User: The target is a HIT domain-containing protein from Actinomycetota. Its site spans loops, a helix and strands, and the binder is a nanobody, numbered sequentially.

Target: MDCIFCKIAAGEIAAKTVAETAKTIAFWDISPQQPVHVLLVPKIHYENIAELSTGSPEHLVDLMQLGTKVAEELSTGSFRFTFNTGVEAGQSVFHVHGHITSTTPKA

Starting nanobody: EVQLVESGGGLVQPGRSLTLSCAASGFTVDRYLMGWYRQAPGKQRELVAAIFLDTTDYADSVKGRFTISRDNAKNSIYLQMNSLRPEDTALYYCAALDMALDEFYWGQGTQVTVSS

This is the structural model for those sequences.
């Protein structure tokens, strides 16, 4: 199945990149609902955070480390890091992704 | 309310061309990842072409034959389909992805049938 987030992680579709590691890409949402809104996407395809945590602990750790580093750099240190899991929780793209959101951007 | 309305489908002979249109309302097409998906009978829906920011991408099966484009003034995207083959026969859907809300929006689909 063609996965939009796999394509972004591979650089086949451009994004406004905030930061990147060998295992994770972080990029700005272009229609943000909050002053800070960044998406964290691992470069390996798992459908949700539960599957990622079991299938590749190394990618989970990298994703959390990059996500929290980005959140600390872009906010006052108060942020949410959220993963929607399943359709009933609002997941529409079945490639694990996290949302870093904050209402308190760094001055 | 987000709406996507496809048009331009039809019956065409192999080797011919068609242009699909998708008119959007409730959002602006340059703010979202926009795409064309297709679903042939008995198969899963597959991504055909996508446009986001200044990049486009295509399924391998349509590269060189299909072109996605965006017209911000008409709030629309298009799919130019050249050198059509019978295997391109499918219901074609316009889609928009709101990454912030984690939501896909879909049109009703427009049928493309390639047959001699």
């Amino acid at each position: 199945m063609d996965c939009i987030f796999c394509k972004i992680a591979a650089g086949e579709i451009a994004a406004k990149t905030v930061a990147e590691t060998a295992k994770t890409i972080a990029f700005w949402d272009i229609s943000p609902q909050q002053p800070v809104h960044v998406l964290l996407v691992p470069k390996i395809h798992y459908e949700n955070i539960a599957e990622l945590s079991t299938g590749s602990p190394e990618h989970l750790v990298d994703l959390m480390q990059l996500g929290t580093k980005v959140a600390e750099e872009l906010s006052t240190g108060s942020f949410r890091f959220t993963f929607n899991t399943g359709v009933e929780a609002g997941q529409s793209v079945f490639h694990v992704h996290g949302h870093i959101t904050s209402t308190t951007p760094k001055a | 309310e987000v709406q996507l309305v496809e048009s331009g489908g039809g019956l065409v002979q192999p080797g011919r061309s068609l242009t699909l249109s998708c008119a959007a309302s409730g959002f602006t097409v340059d703010r979202y990842l926009m795409g064309w998906y297709r679903q042939a009978p008995g198969k899963q829906r597959e991504l055909v072409a996508a446009i986001f920011l200044d990049t486009t991408d295509y399924a391998d099966s349509v590269k060189g034959r299909f072109t996605i484009s965006r017209d911000n003034a008409k709030n629309s995207i298009y799919l130019q389909m050249n050198s059509l083959r019978p295997e391109d026969t499918a219901l074609y859907y316009c889609a928009a992805l709101d990454m912030a809300l984690d939501e896909f929006y879909w049109g009703q689909g427009t049928q493309v049938t390639v047959s001699s």

What are the comparisons based on?

Model: Structures and binding outcomes alike are computed, not measured. Each round is compared with the current lead, initially the starting nanobody.

User: Does R31G+L97W strengthen or weaken the complex?

Model: It greatly weakens the predicted complex. Binder R31 had a backbone hydrogen bond to target S31, and binder L97 lay against target V93. Glycine may loosen CDR1, or tryptophan crowd CDR3, but no reliable pose emerges.

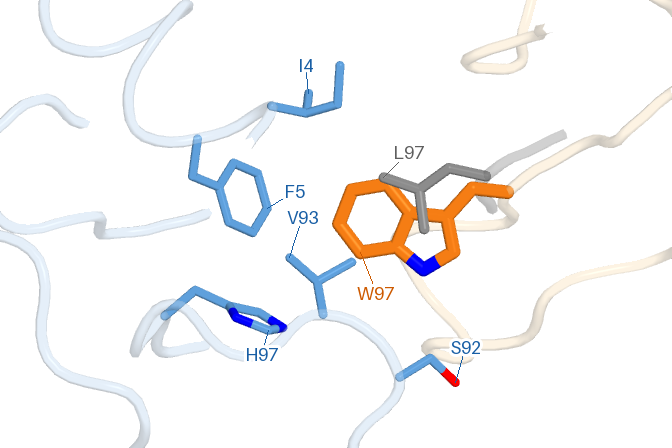
L97W is shown near target V93 and H97, with the old side chain gray, the new orange and target residues blue. Only one of the repeated predictions is pictured each time, with dashes for its possible hydrogen bonds; the text goes by what most predictions agree on, which may be fewer bonds.

User: Is R31P a stronger binder or a weaker one?

Model: A far weaker one, as modelled, with no dependable placement. Proline restricts the backbone and lacks an amide hydrogen, which may disrupt the bond to target S31.

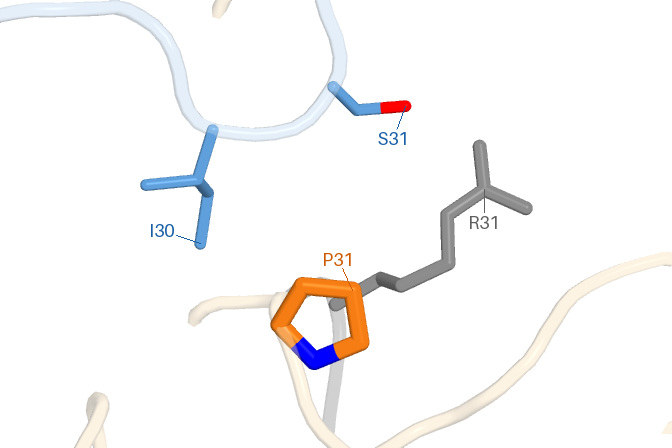
R31P is shown beside target I30 and S31.

User: A100S+E103K: gain, loss or wash?

Model: A predicted gain, making it the current lead. In CDR3, S100 keeps the backbone bond to target D29, while its hydroxyl bonds to target Q33 and the S31 backbone. Binder position 103 only grazes target S92 either way, though its charge reversal could also contribute.

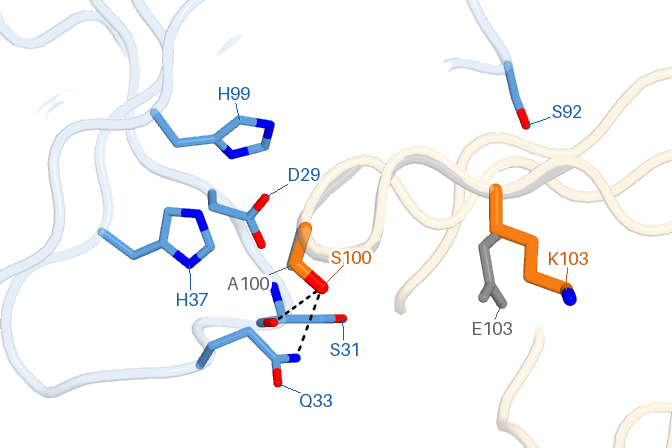
A100S+E103K is shown with target D29, S31, Q33 and S92.

User: Is M99V+S100Q+L101H better, worse or tied?

Model: Far worse in prediction, and its position is uncertain. Binder M99 rested on target F5 and L39, and binder S100 and L101 on target Q33. Valine may fall short, and glutamine may not fit serine's space.

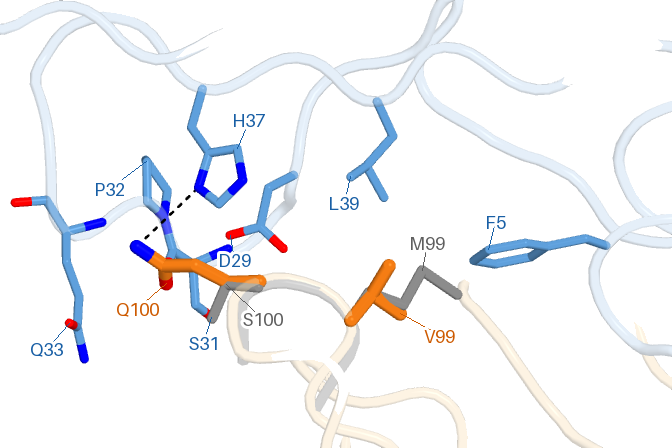
M99V+S100Q is shown near target F5, Q33 and L39.

User: Does T56I+L97V+D102G strengthen or weaken binding?

Model: It sharply weakens predicted binding, leaving no trustworthy pose. Binder D102 hydrogen-bonded to target H97 and the S92 and V93 backbone, using a side chain glycine lacks. That loss cannot be separated from shortening binder L97 or changing the peripheral T56.

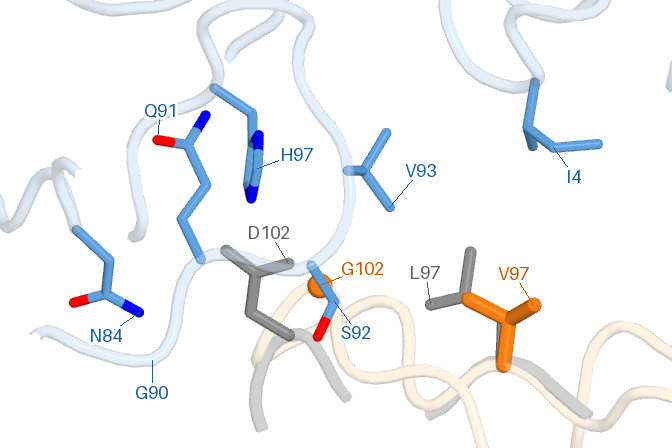
L97V+D102G is laid onto the earlier pose near target S92, V93 and H97.

User: Is F52L+L53G+M99F stronger or weaker?

Model: Weaker, by prediction. In CDR2, L52 still meets target I13 and I30, but G53 gives up target A15, K16 and I30. Binder F99 touches more residues than methionine did, yet neighbouring S100 loses target Q33, perhaps displaced by the ring.

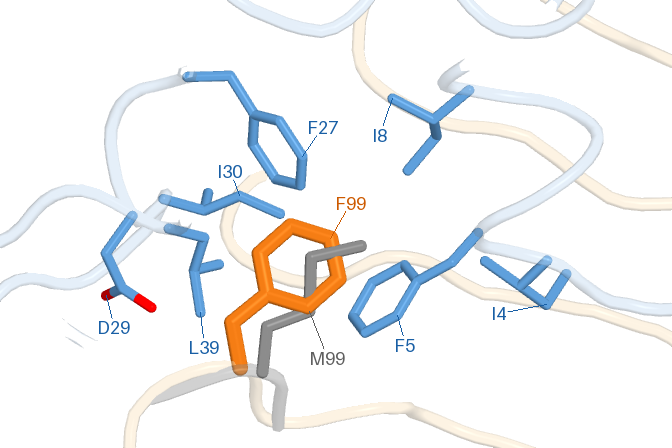
M99F is shown among target F5, F27, I30 and L39.

User: Is A50G+D57L+L101K a gain, loss or wash?

Model: A computed loss. In CDR2, L57 stays against target K7 and I13 but forfeits the salt bridge to that lysine, and G50 loses a faint touch on target I13. Binder K101 retains target Q33. The missing charge pair may contribute.

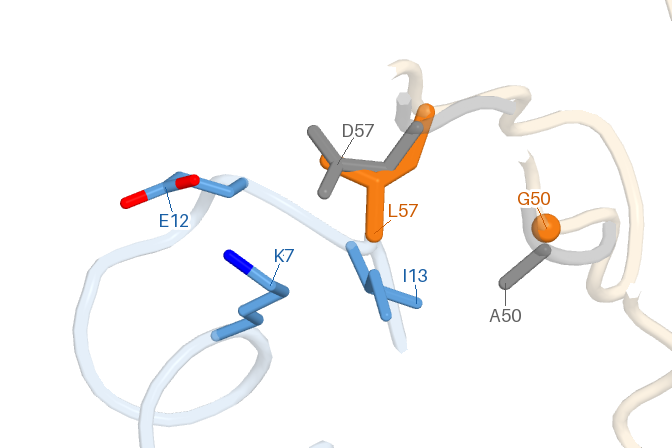
A50G+D57L is shown with target K7, E12 and I13.

User: Better, worse or tie for R31V+M99N?

Model: Much worse, with no settled pose predicted. Binder R31 engaged target I30 and S31, which valine may not manage, and asparagine would bring a polar amide toward the hydrophobic target F5 and L39.

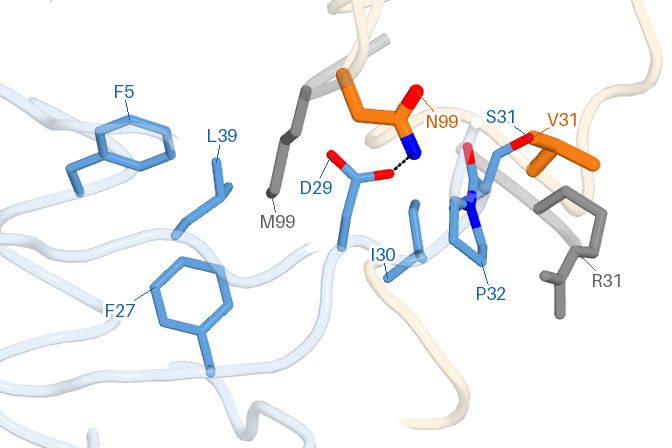
R31V+M99N is shown near target F5, I30, S31 and L39.

User: What does F52V+T55I+D102I do to the complex?

Model: It is expected to weaken it severely, and the geometry is unresolved. Isoleucine cannot reproduce the side-chain hydrogen bonds from binder T55 to target A14, or from binder D102 to target S92, V93 and H97. Valine also offers target I13 and I30 less surface.

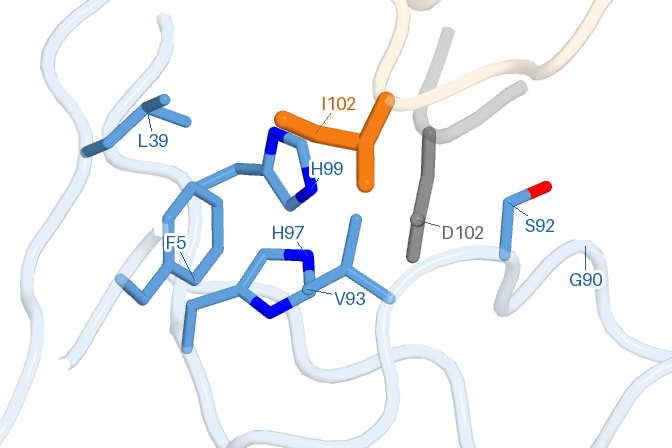
D102I is shown beside target S92, V93 and H97.

User: Does F52M+D57F+F104Q bind more strongly or more weakly?

Model: Neither; predicted binding is about equal, so the current lead stays. Binder M52 adds target A15, and binder F57 trades the salt bridge for packing along target K7, E12 and I13. Binder Q104 keeps its backbone bond to target S92 but loses the ring's packing. These changes may offset each other.

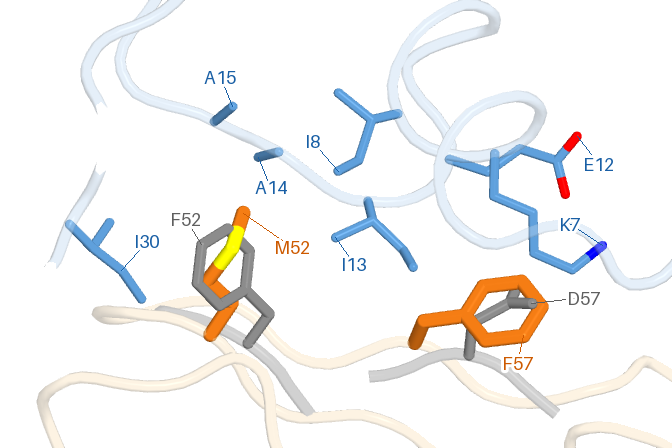
F52M+D57F is shown with target K7, E12, I13 and A15.

User: Gain, loss or wash for F52L+K103Y+F104S?

Model: A large predicted loss, without a credible pose. Serine removes the ring that covered target S92 and V93, but the previous variant lost it too and held level, so that contact alone does not explain the drop.

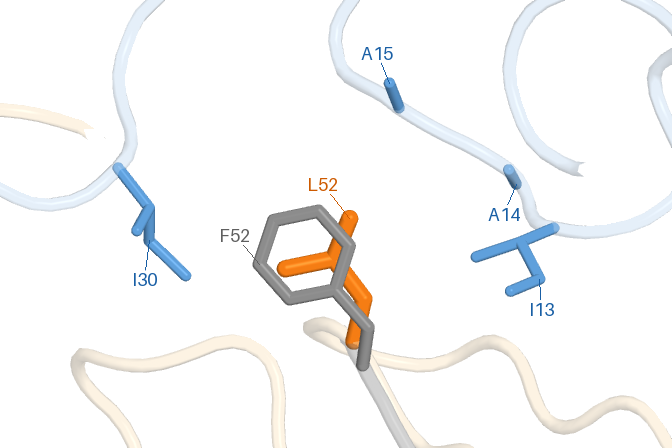
F52L is shown near target I13, A15 and I30.

User: How would you tag Y32K+M99I?

Model: Worse, as modelled. Binder I99 keeps target L39 but loses target F5, suggesting that a branched side chain lacks methionine's reach. Binder position 32 remains marginal, though adjacent R31 loses its backbone bond to target S31.

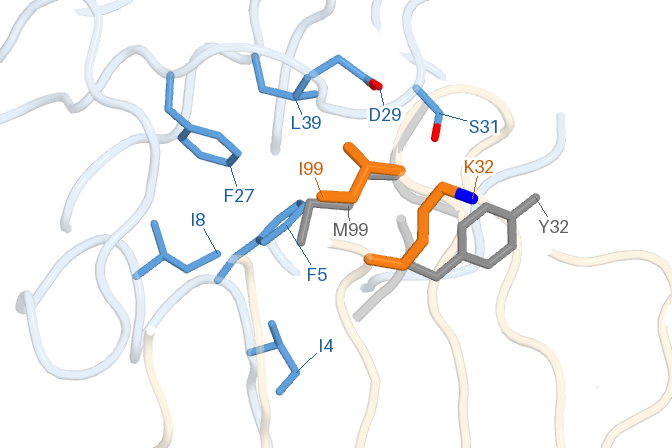
Y32K+M99I is shown with target F5, S31 and L39.

User: Does T55S strengthen or weaken the complex?

Model: It strengthens the predicted complex and becomes the current lead. Serine preserves the hydrogen bond to the target A14 backbone and adds contact with target I13, while binder F52 reaches target A15. Dropping threonine's methyl may let CDR2 settle closer.

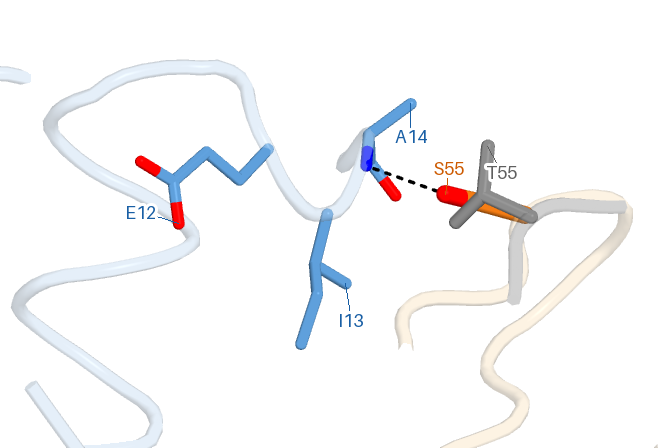
T55S is shown beside target E12, I13 and A14.

User: Is T56H+S100L+K103T a stronger or weaker binder?

Model: A far weaker one in prediction. Binder L100 leans on target Q33 and H37 but loses all of serine's hydrogen bonds, and binder M99 leaves target F5. Binder positions 56 and 103 remain peripheral, making leucine the likeliest cause.

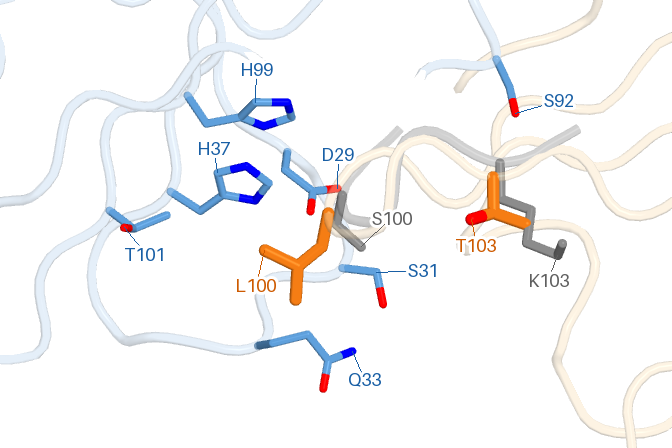
S100L+K103T is shown with target S31, Q33, H37 and S92.

User: D57S+M99K: gain, loss or wash?

Model: A heavy computed loss, with no reliable placement. Serine removes the salt bridge to target K7, and lysine would put a charge among target F5, F27 and L39, where burial is probably costly.

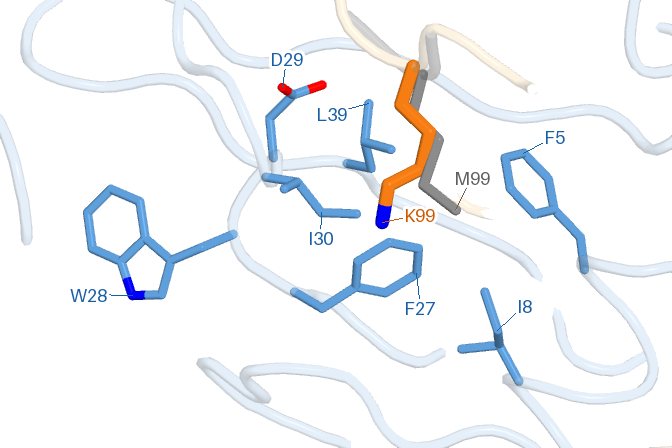
M99K is shown among target F5, F27 and L39.

User: Is Y32L+F52M+D57Y better, worse or tied?

Model: Better by prediction, and now the current lead. Binder Y57 replaces the salt bridge with a hydrogen bond to target K7 and lies along target E12 without aspartate's like charge. Binder M52 keeps target A15 and I30, while binder L32 stays marginal. Framework Y37 and W106 gain target M1, although binder R31 loses hydrogen bonds. No single substitution can take the credit.

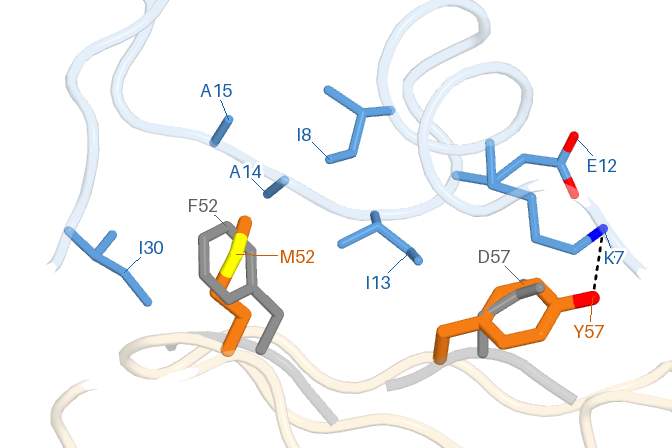
F52M+D57Y is shown with target K7, E12, A15 and I30.

User: Does T56S+Y57D strengthen or weaken binding?

Model: Neither, as modelled, so the current lead stands. Binder D57 regains both the salt bridge to target K7 and the like charge near target E12, which binder S56 only brushes. The tie suggests tyrosine alone does not explain the preceding gain.

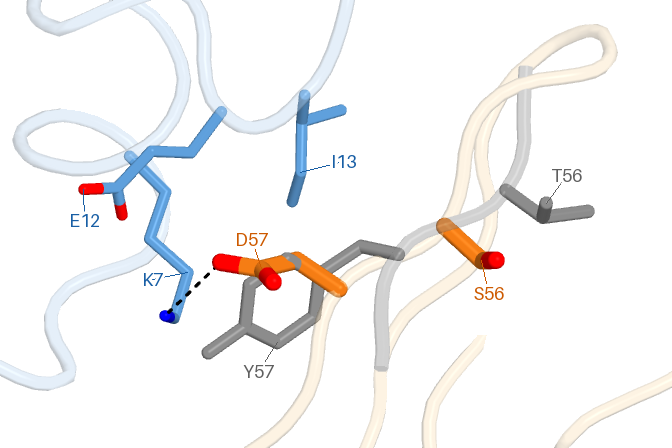
T56S+Y57D is shown beside target K7, E12 and I13.

User: Is S100Q+D102N+F104H stronger or weaker?

Model: Much weaker, in prediction. Binder Q100 loses the hydrogen bonds to target S31 and Q33. Binder N102 keeps aspartate's contacts and H104 still meets target V93. Losing serine's bonds or aspartate's charge could be responsible.

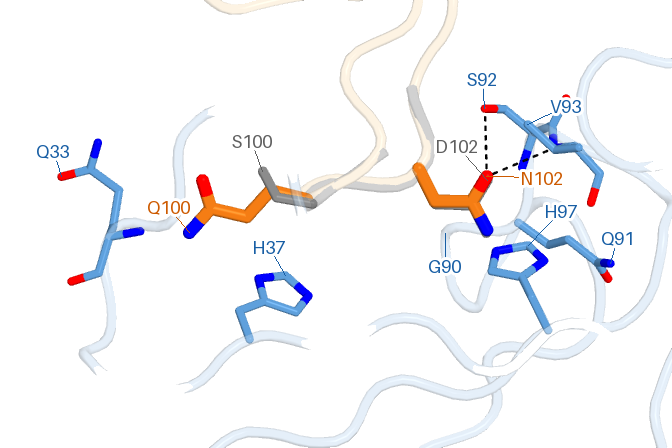
S100Q+D102N is shown with target Q33, H37, S92 and H97.

User: Which design is best overall?

Model: The one carrying Y32L+F52M+T55S+D57Y+A100S+E103K, predicted to bind far better than the start, with a confidently modelled interface.

Final nanobody: EVQLVESGGGLVQPGRSLTLSCAASGFTVDRLLMGWYRQAPGKQRELVAAIMLDSTYYADSVKGRFTISRDNAKNSIYLQMNSLRPEDTALYYCAALDMSLDKFYWGQGTQVTVSS

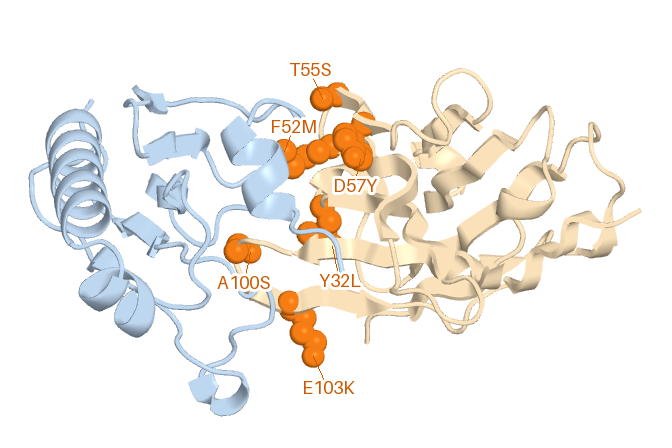
The whole complex shows the target pale blue, the binder pale orange and side chains differing from the start as orange spheres.

User: What does this target want from a binder?

Model: In CDR3, the predictions favor flexible, hydrophobic M99 against target F5, F27 and L39, a small hydroxyl at 100 for target S31 and Q33, and aspartate at 102 for target S92, V93 and H97. In CDR2, they favor hydrophobic residues at 52 and 53 over target I30, serine at 55 beside target A14, and tyrosine or aspartate at 57 facing target K7.

They disfavor proline at binder position 31. On the less certain evidence of combined substitutions, they also disfavor polar, branched or aromatic residues at 99, bulk at 100, and replacing D102.